Side-chain variants of a minibinder against a Corynebacterium DUF1877 family protein

The starting design was a 73-residue helical minibinder that laid its third helix against a DUF1877 family protein from Corynebacterium. All structures and binding outcomes described here were computed by a structure prediction model, and none was measured in the laboratory.

Target: MKQKLCAEYLRISDEEAARLVEVAAPAATSDGGTAGLVNDGAEKIILQHFVDVPDEDALDIDTDWESLLRTLTGNPIDGQALGDPLAEAILGADRVCRKPLSAVIRADRVGDVHQTLASIDLDARITDNGSLIDEATATQRYRELLAFYEETKAARSAVLVAIS

Starting design: HLSDEEIIEIAKKMAKLPKSQNDEALNILDEIEPEVKKKSPEVKNIYYEYRRKVQRQKIIYILLVSIYGLPPN

Backbone model:
Amino acid sequence: MKQKLCAEYLRISDEEAARLVEVAAPAATSDGGTAGLVNDGAEKIILQHFVDVPDEDALDIDTDWESLLRTLTGNPIDGQALGDPLAEAILGADRVCRKPLSAVIRADRVGDVHQTLASIDLDARITDNGSLIDEATATQRYRELLAFYEETKAARSAVLVAIS
Amino acid sequence: HLSDEEIIEIAKKMAKLPKSQNDEALNILDEIEPEVKKKSPEVKNIYYEYRRKVQRQKIIYILLVSIYGLPPN
Repeated sequence: MKQKLCAEYLRISDEEAARLVEVAAPAATSDGGTAGLVNDGAEKIILQHFVDVPDEDALDIDTDWESLLRTLTGNPIDGQALGDPLAEAILGADRVCRKPLSAVIRADRVGDVHQTLASIDLDARITDNGSLIDEATATQRYRELLAFYEETKAARSAVLVAIS
Repeated sequence: HLSDEEIIEIAKKMAKLPKSQNDEALNILDEIEPEVKKKSPEVKNIYYEYRRKVQRQKIIYILLVSIYGLPPN
């Protein structure tokens, strides 16, 4: 059985994104301080968002995220954004959970991600890097993602990205 | 070859499956998706609405299993 992974994007408050980053950082602590804990605080916060998010604050681009990532960046690198705003638009910026693979984009970064995404010539990217999905579908997903980031910037909000 | 009614019935049935069967539901939805993409906007909207419900349940199920070890139901 082979199941393709889907990408979902949730508009969340920057306060909640900051909390996710703070909670997810225990892997950087020197004493392994989460070894005795049953639950990861990041997972509970992410769960709450998926349970509570209004439809208008969520975008689902199904399995098309992987083709779009390749088209935009030309070379997906292990599913990590590494400071590339085009990769961040698809994968998120700060990793906060491994399963489901989740990352956030803080509100002060959303504007740069949006501007970079808005600046590309998608037809040129399809020509140069290819597309595993048809051009009409790629264009539709690109427009949906661009609108999502524009609305998120206007709301001064952050993004939670989950790939599963 | 699937009719509009068959697509809608399949998608509706998949969205009603228990959370433990989300992977099977998504596999079936993936199998019919090429036919769905040939259909009217109305049929596509209904299919993707049900598909989105299954996907949301999948993410929630993954998190519940990770947090608690066993899903509550």

Binder residues Ile59, Ile60, Leu63, Leu64 and Ile67 covered a largely nonpolar surface formed by target Ile46, Leu47, Phe50, Val51 and Pro100 and bordered by Glu43 and Lys44. Earlier in the same helix, Tyr48, Arg52, Gln55 and Arg56 faced target strands bearing the acidic Glu8, Asp60 and Asp62. Binder Lys58 reached target Gln3 and Ser164, and the second helix also met Gln3. Each candidate was made from, and compared with, the working design, meaning the best design up to that point. All swaps were in the binder.

(1) The first candidate had glutamate in place of Leu64, which rested against target Leu47. Introduced into this binder, the swap was neutral for predicted binding. Glutamate kept the contact, suggesting that its methylene groups could stand in for leucine here. The starting design was retained.

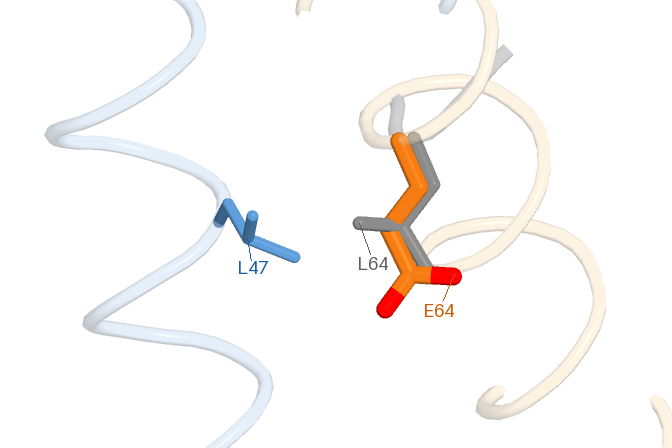
Glutamate (orange) in place of Leu64 (gray), beside target Leu47 (blue). Throughout, dashed lines are the polar contacts of just the one model drawn; a bond that most other predictions lack is treated as absent in the text.

(2) Glutamate was tried in place of Leu63, which sat among target Glu43, Ile46, Leu47 and Pro100. In the model, this rendered the binder far less sticky toward the target. No reliable binding arrangement emerged, probably because a carboxylate was costly to bury on a nonpolar surface beside another acid.

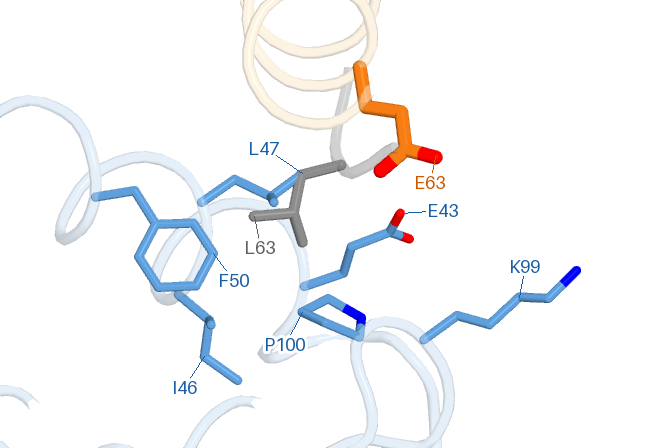
Glutamate in place of Leu63, with target Glu43, Ile46, Leu47 and Pro100.

(3) Serine was put in place of Asp23, a second-helix residue whose backbone hydrogen-bonded to target Gln3. The variant was predicted to perform on par with the working design and was not adopted. The hydrogen bond persisted, as suited an interaction made by the main chain.

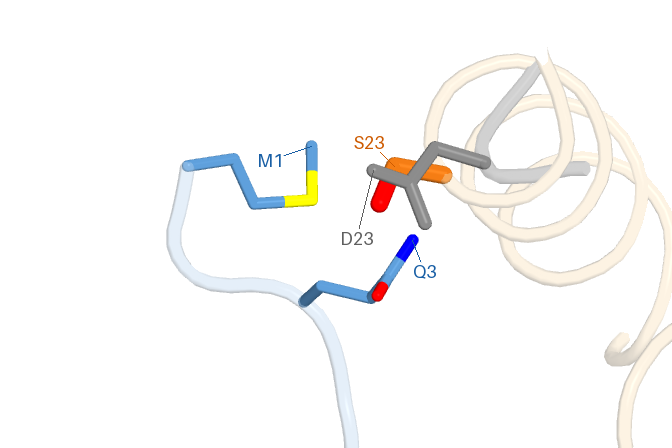
Serine in place of Asp23, near target Met1 and Gln3.

(4) This candidate combined serine in place of Asp23, histidine in place of Arg51 and tyrosine in place of Gln55. Arg51 had grazed target Cys6 and Asp62, while Gln55 lay against target Cys6 and Glu8 and hydrogen-bonded to Ser164. Against the working design, the combination lost heavily on predicted binding, and it could not be placed with confidence. Since serine alone had been tolerated, suspicion fell on the other swaps, perhaps the bulky tyrosine most.

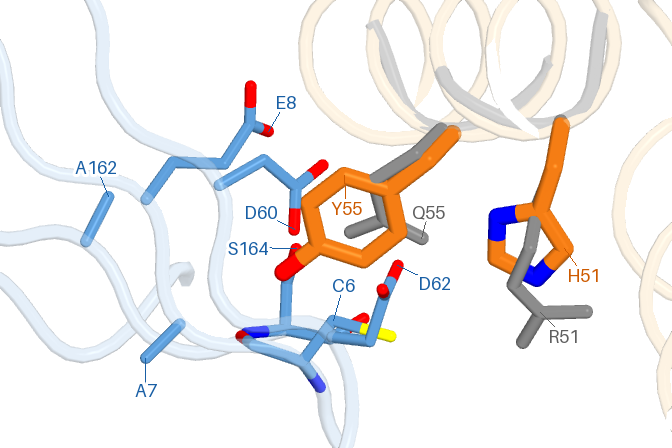
Tyrosine in place of Gln55 and histidine in place of Arg51, overlaid on the earlier pose, with target Cys6, Glu8, Asp62 and Ser164.

(5) Alanine in place of Asn22 accompanied glutamate in place of Leu64 and valine in place of Ile67. Asn22 had no lasting partner, Leu64 met target Leu47, and Ile67 met target Glu43, Lys44 and Leu47. Together the swaps were predicted to leave the binder holding the target more tightly, and this became the working design. Ala22 made no regular contact, Glu64 kept Leu47, and Val67 touched only Glu43 and Lys44, while binder Leu26 eased away from target Gln3. The comparison did not separate the three contributions.

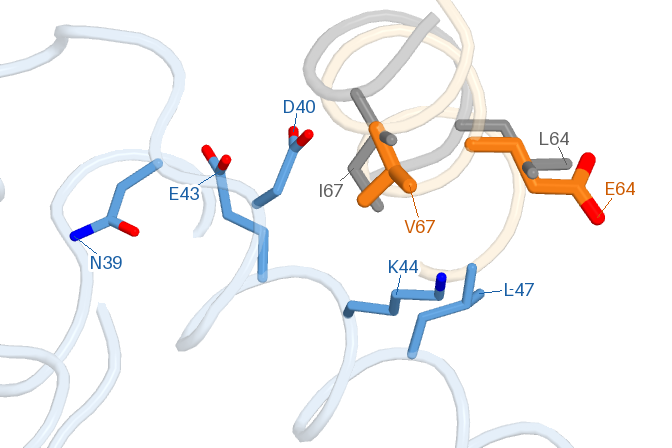
Valine in place of Ile67 and glutamate in place of Leu64, with target Glu43, Lys44 and Leu47.

(6) Aspartate in place of Glu33, glutamate in place of Arg52 and leucine in place of Glu64 came together. Glu33 had skimmed target Lys4, Arg52 had contacted target Asp60 and formed a salt bridge with Asp62, and Glu64 had met target Leu47. The set was a large setback for predicted binding and left the binder's position uncertain. Repulsion between Glu52 and the target aspartates was a plausible cause, though it was not isolated.

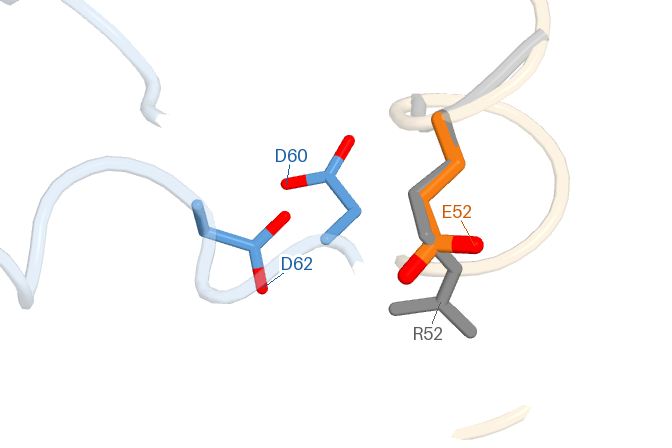
Glutamate in place of Arg52, overlaid on the earlier pose, with target Asp60 and Asp62.

(7) Isoleucine was tried in place of Tyr68, which only brushed target Lys44 and Leu47. The swap rendered the modelled binder less sticky. Ile68 found no consistent partner, and binder Arg52 lost its salt bridge to target Asp62. The ring may have helped cover the interface edge, but its slight contacts did not clearly explain the loss.

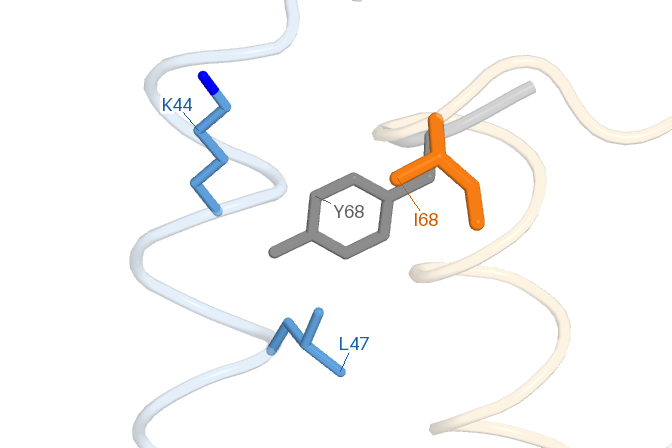
Isoleucine in place of Tyr68, with target Lys44 and Leu47.

(8) This candidate carried isoleucine in place of Lys37, tyrosine in place of Gln55 and phenylalanine in place of Ser66. Lys37 and Ser66 had lightly touched target Asp64 and Glu43, respectively, whereas Gln55 engaged target Cys6, Glu8 and Ser164. It was predicted to perform far worse than the working design, and no dependable complex was obtained. Tyrosine may have crowded the site and broken the hydrogen bonds to Ser164, although, as in candidate 4, other swaps came with it.

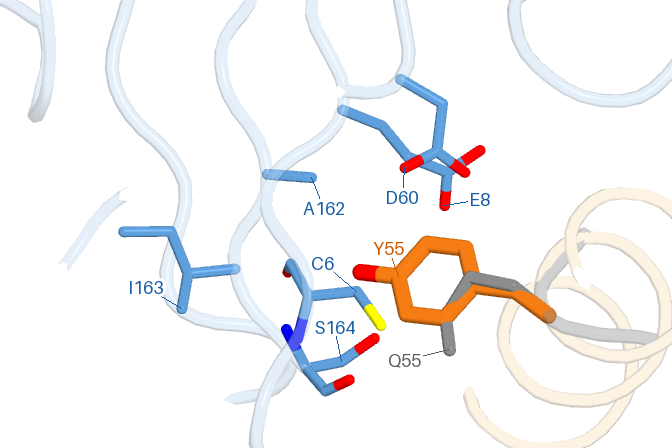
Tyrosine in place of Gln55, overlaid on the earlier pose, with target Cys6, Glu8 and Ser164.

(9) Glutamate was put in place of Asp23, which by then hydrogen-bonded to target Gln3 through both backbone and side chain. Against the working design, the swap won on predicted binding and was carried forward. Glu23 scarcely reached Gln3, and binder Ile62 loosened from target Lys99, but new hydrogen bonds joined binder Arg52 to the backbone of target Asp60 and binder Gln55 to target Glu8. The benefit may therefore have come indirectly, through a small shift in seating.

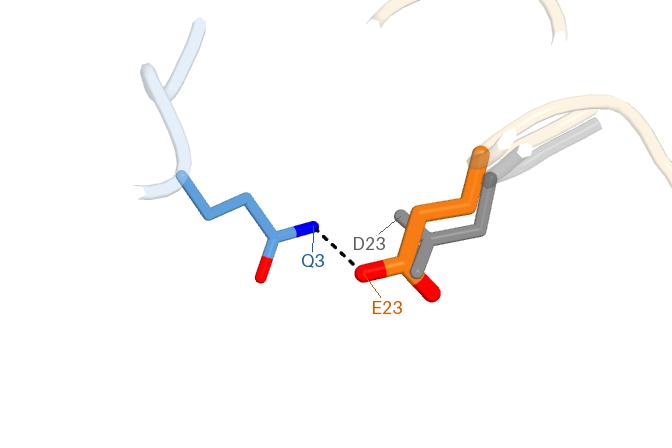
Glutamate in place of Asp23, with target Gln3.

(10) Lysine in place of Arg52 was combined with asparagine in place of Leu63 and glutamate in place of Val67. Arg52 had engaged target Asp60 and Asp62, Leu63 the nonpolar surface, and Val67 target Glu43 and Lys44. The swaps were predicted to leave the binder attached far less tightly. Its placement was unresolved, plausibly because two nonpolar contact residues had become polar at once.

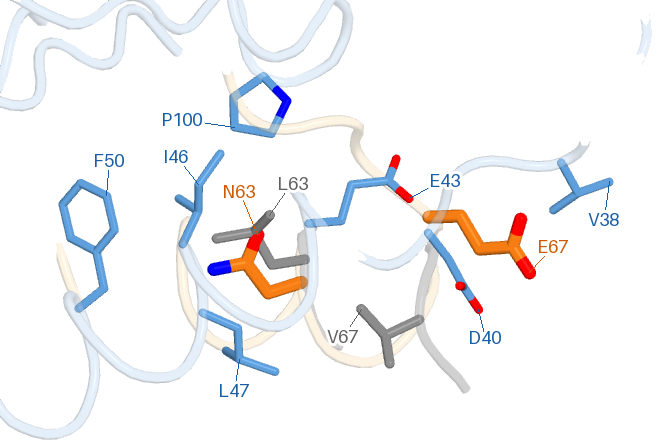
Asparagine in place of Leu63 and glutamate in place of Val67, overlaid on the earlier pose, with target Glu43, Ile46, Leu47 and Pro100.

(11) Glutamine was tried in place of Ile59, which nestled against target Phe50, Pro100 and Ser164. In this binder, the swap was a major setback for computed binding. Gln59 still met Phe50 and Pro100 and hydrogen-bonded to Ser164, while binder Arg52 lost its hydrogen bond and salt bridge. The new bond apparently did not repay the cost of burying an amide between nonpolar rings.

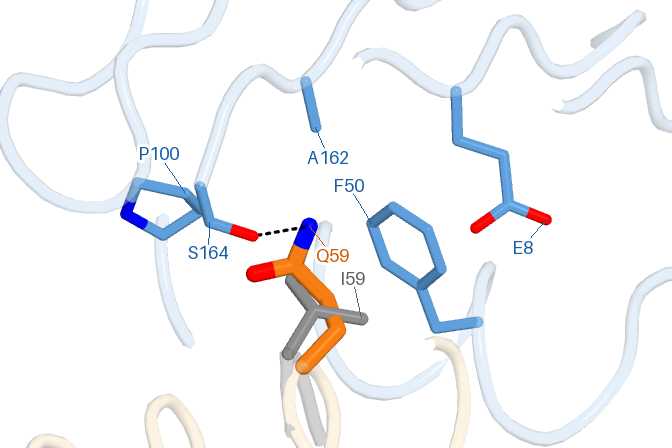
Glutamine in place of Ile59, with target Phe50, Pro100 and Ser164.

(12) Glutamate in place of Val67, the neighbor of target Glu43 and Lys44, was examined alone. It rendered the binder much less sticky in the prediction. Glu67 kept Lys44 but lost Glu43, and contacts around target Asp62 rearranged. Repulsion from Glu43 was a likely reason, and it may also have contributed in candidate 10.

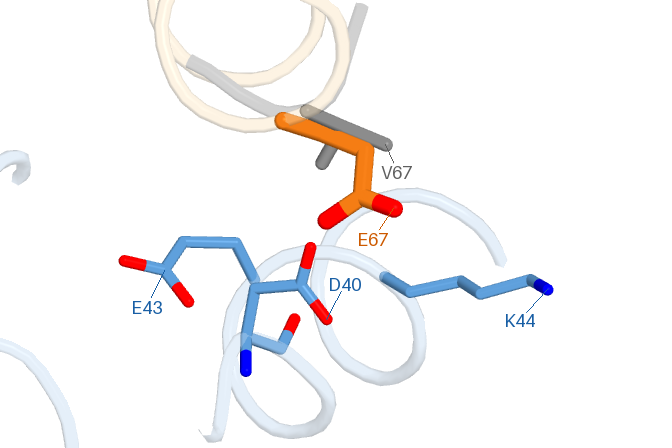
Glutamate in place of Val67, with target Asp40, Glu43 and Lys44.

(13) Serine was put in place of Ile62, which had only glancing contact with target Lys99, Pro100 and Ser164. The variant's predicted performance matched that of the working design, which was retained. Ser62 made no persistent contact, suggesting that a large nonpolar side chain was dispensable at this peripheral position.

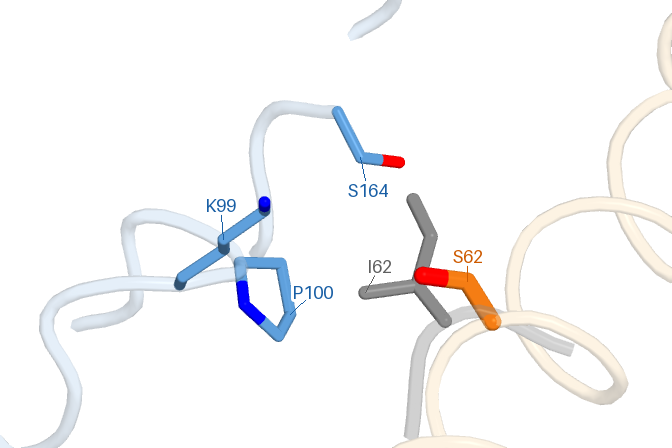
Serine in place of Ile62, with target Lys99, Pro100 and Ser164.

(14) Methionine in place of Asn27 came with phenylalanine in place of Ile60 and aspartate in place of Leu63. Asn27 had touched target Met1, Ile60 had covered target Leu47, Phe50 and Val51, and Leu63 had occupied the adjoining nonpolar surface. The candidate lost by a wide margin on predicted binding and gave no trustworthy pose. By analogy with candidate 2, an acid at binder position 63 could have sufficed, so the other swaps could not be judged.

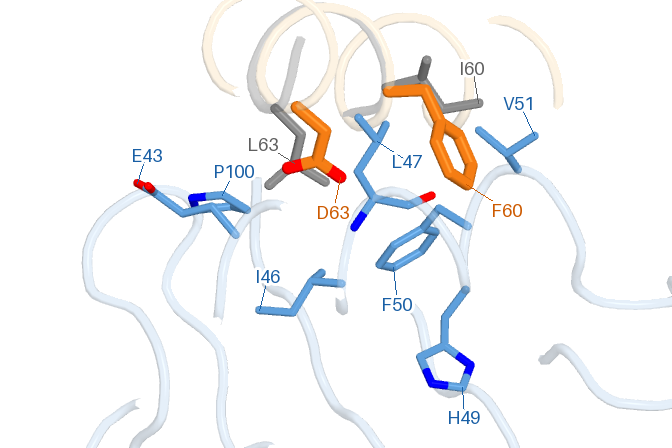
Phenylalanine in place of Ile60 and aspartate in place of Leu63, overlaid on the earlier pose, with target Glu43, Leu47, Phe50 and Val51.

(15) Histidine was tried in place of Arg52, which bonded to target Asp60 and Asp62 but lay near the like-charged target Arg141. The binder was predicted to hold the target about as tightly, and the swap was not kept. His52 hydrogen-bonded to Asp60 and binder Arg51 took over the salt bridge to Asp62, while binder Gln55 lost target Glu8 and binder Ile59 lost target Pro100. Gains and losses may have cancelled.

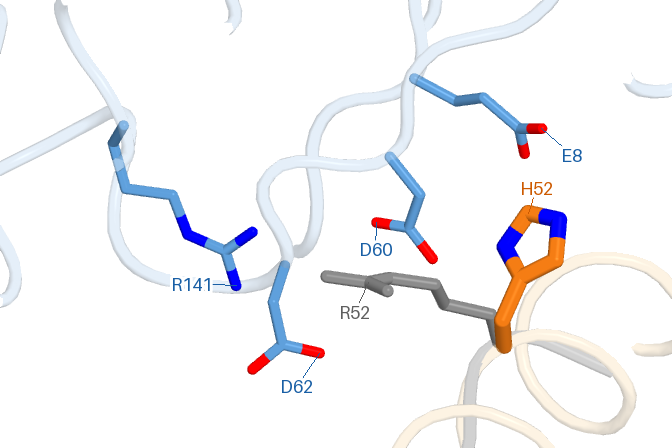
Histidine in place of Arg52, with target Asp60, Asp62 and Arg141.

(16) Isoleucine in place of Val67 restored the starting residue beside target Glu43 and Lys44. The swap was a setback for predicted binding. Ile67 regained target Leu47, but binder Tyr48 and Arg52 lost their interactions with target Asp62. The extra carbon may have altered how the helix sat, and the result supported a role for valine in candidate 5.

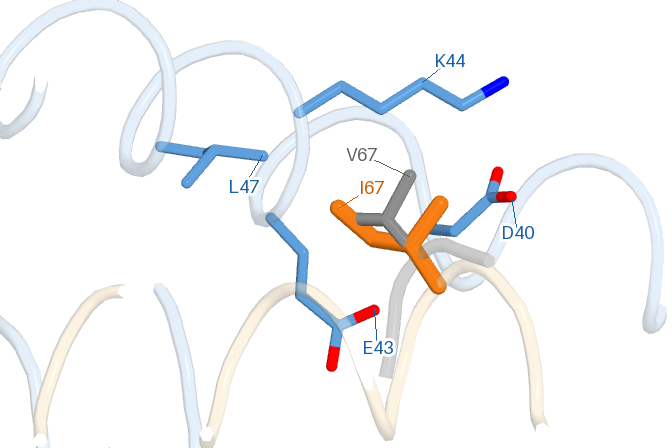
Isoleucine in place of Val67, with target Glu43, Lys44 and Leu47.

(17) Lysine was put in place of Arg52, which faced target Asp60, Asp62 and Arg141. This rendered the modelled binder stickier, and the swap entered the working design. Lys52 lay against Asp60 with no close approach to Arg141, and binder Arg51 paired with Asp62, although binder Tyr48 and Ser66 lost contacts. Keeping a positive charge by the aspartates with less repulsion may have helped. The Arg51 salt bridge was an insufficient explanation, since it had also appeared in candidates that tied or lost.

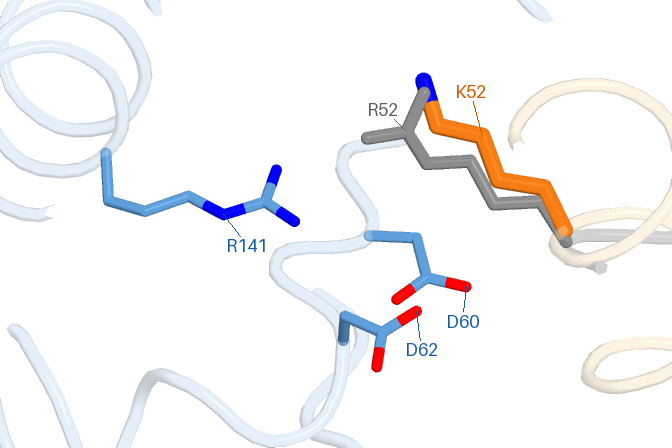
Lysine in place of Arg52, with target Asp60, Asp62 and Arg141.

(18) This candidate had phenylalanine in place of Tyr48, valine in place of Arg56 and methionine in place of Tyr68. Both tyrosines had been marginal to the interface, whereas Arg56 formed a salt bridge with target Glu8 and leaned on Phe50. It was predicted to perform far worse than the working design. The binder adopted a different pose, with Phe48 on target Gln3, Val56 on target Leu5 and Met68 lacking a stable partner. Loss of the arginine was the likeliest cause, though it was not tested alone.

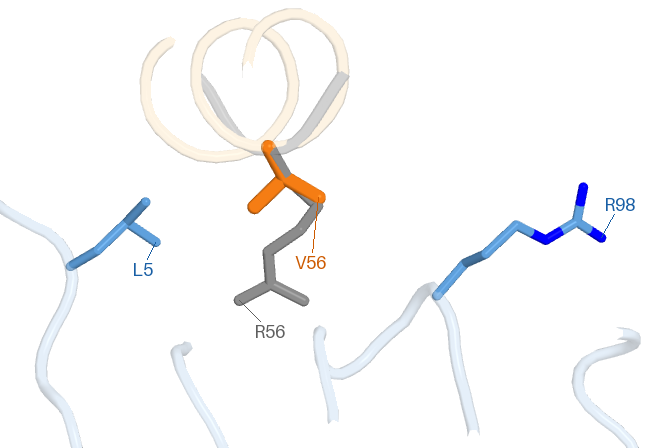
Valine in place of Arg56, with the earlier binder overlaid on the new pose, near target Leu5 and Arg98.

(19) Threonine in place of Leu26 was combined with phenylalanine in place of Leu63 and tyrosine in place of Glu64. Leu26 had grazed target Gln3, Leu63 had fitted among target Glu43, Ile46, Leu47 and Pro100, and Glu64 had met Leu47. The candidate lost heavily on computed binding, and the model settled on no convincing arrangement. Adjacent aromatic rings may have been too bulky around Leu47, but no single swap could be blamed.

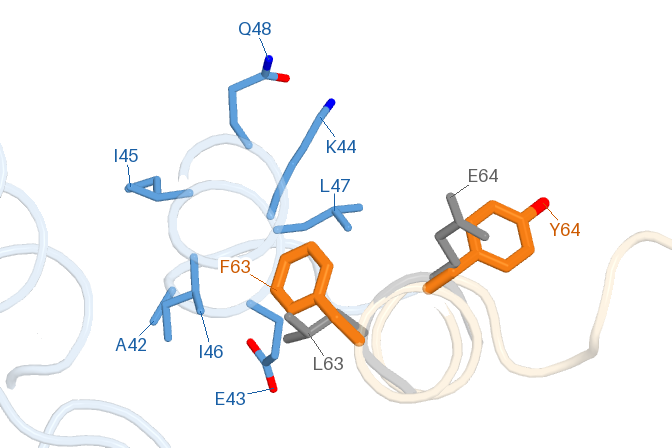
Phenylalanine in place of Leu63 and tyrosine in place of Glu64, overlaid on the earlier pose, with target Glu43, Ile46 and Leu47.

Candidate 17 was the best design overall. It carried alanine in place of Asn22, glutamate in place of Asp23, lysine in place of Arg52, glutamate in place of Leu64 and valine in place of Ile67. Its predicted binding ranked far above that of the start, and its interface was modelled with confidence.

Final design: HLSDEEIIEIAKKMAKLPKSQAEEALNILDEIEPEVKKKSPEVKNIYYEYRKKVQRQKIIYILEVSVYGLPPN

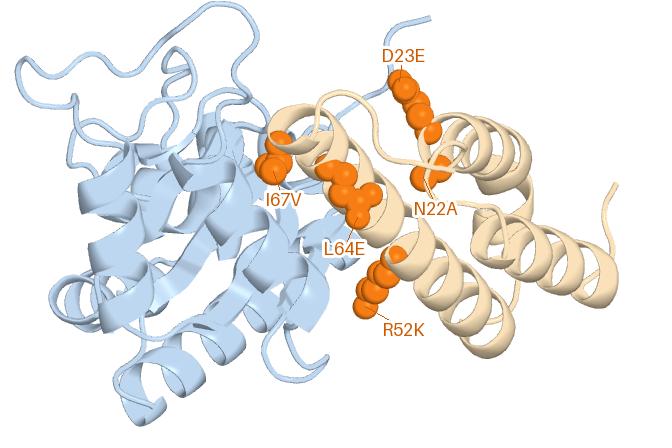
The final complex, with the target in pale blue, the binder in pale orange and side chains that differ from the start as orange spheres.

The predictions favored a helix presenting aliphatic side chains to the target surface around Leu47, Phe50 and Pro100. Binder Ile59, Ile60 and Leu63 formed this core, although Ile60 was never varied alone. At binder position 67, valine was preferred to isoleucine despite touching less of the target. The margins were more permissive, accepting serine at binder position 62 and glutamate at 64, but tyrosine was preferred to isoleucine at 68 and glutamate to aspartate at 23.

Opposite the acidic strands, the favored design offered positive charge, with binder Arg51, Lys52 and Arg56 facing target Asp62, Asp60 and Glu8, respectively. Binder Gln55 and Lys58 added hydrogen bonds to target Ser164. The predictions argued most directly against glutamate at binder positions 63 or 67 and glutamine at 59. Less certainly, because the evidence came from combined swaps, they also disfavored an acid at 52, removal of Arg56, and aromatic bulk at 55 or 63.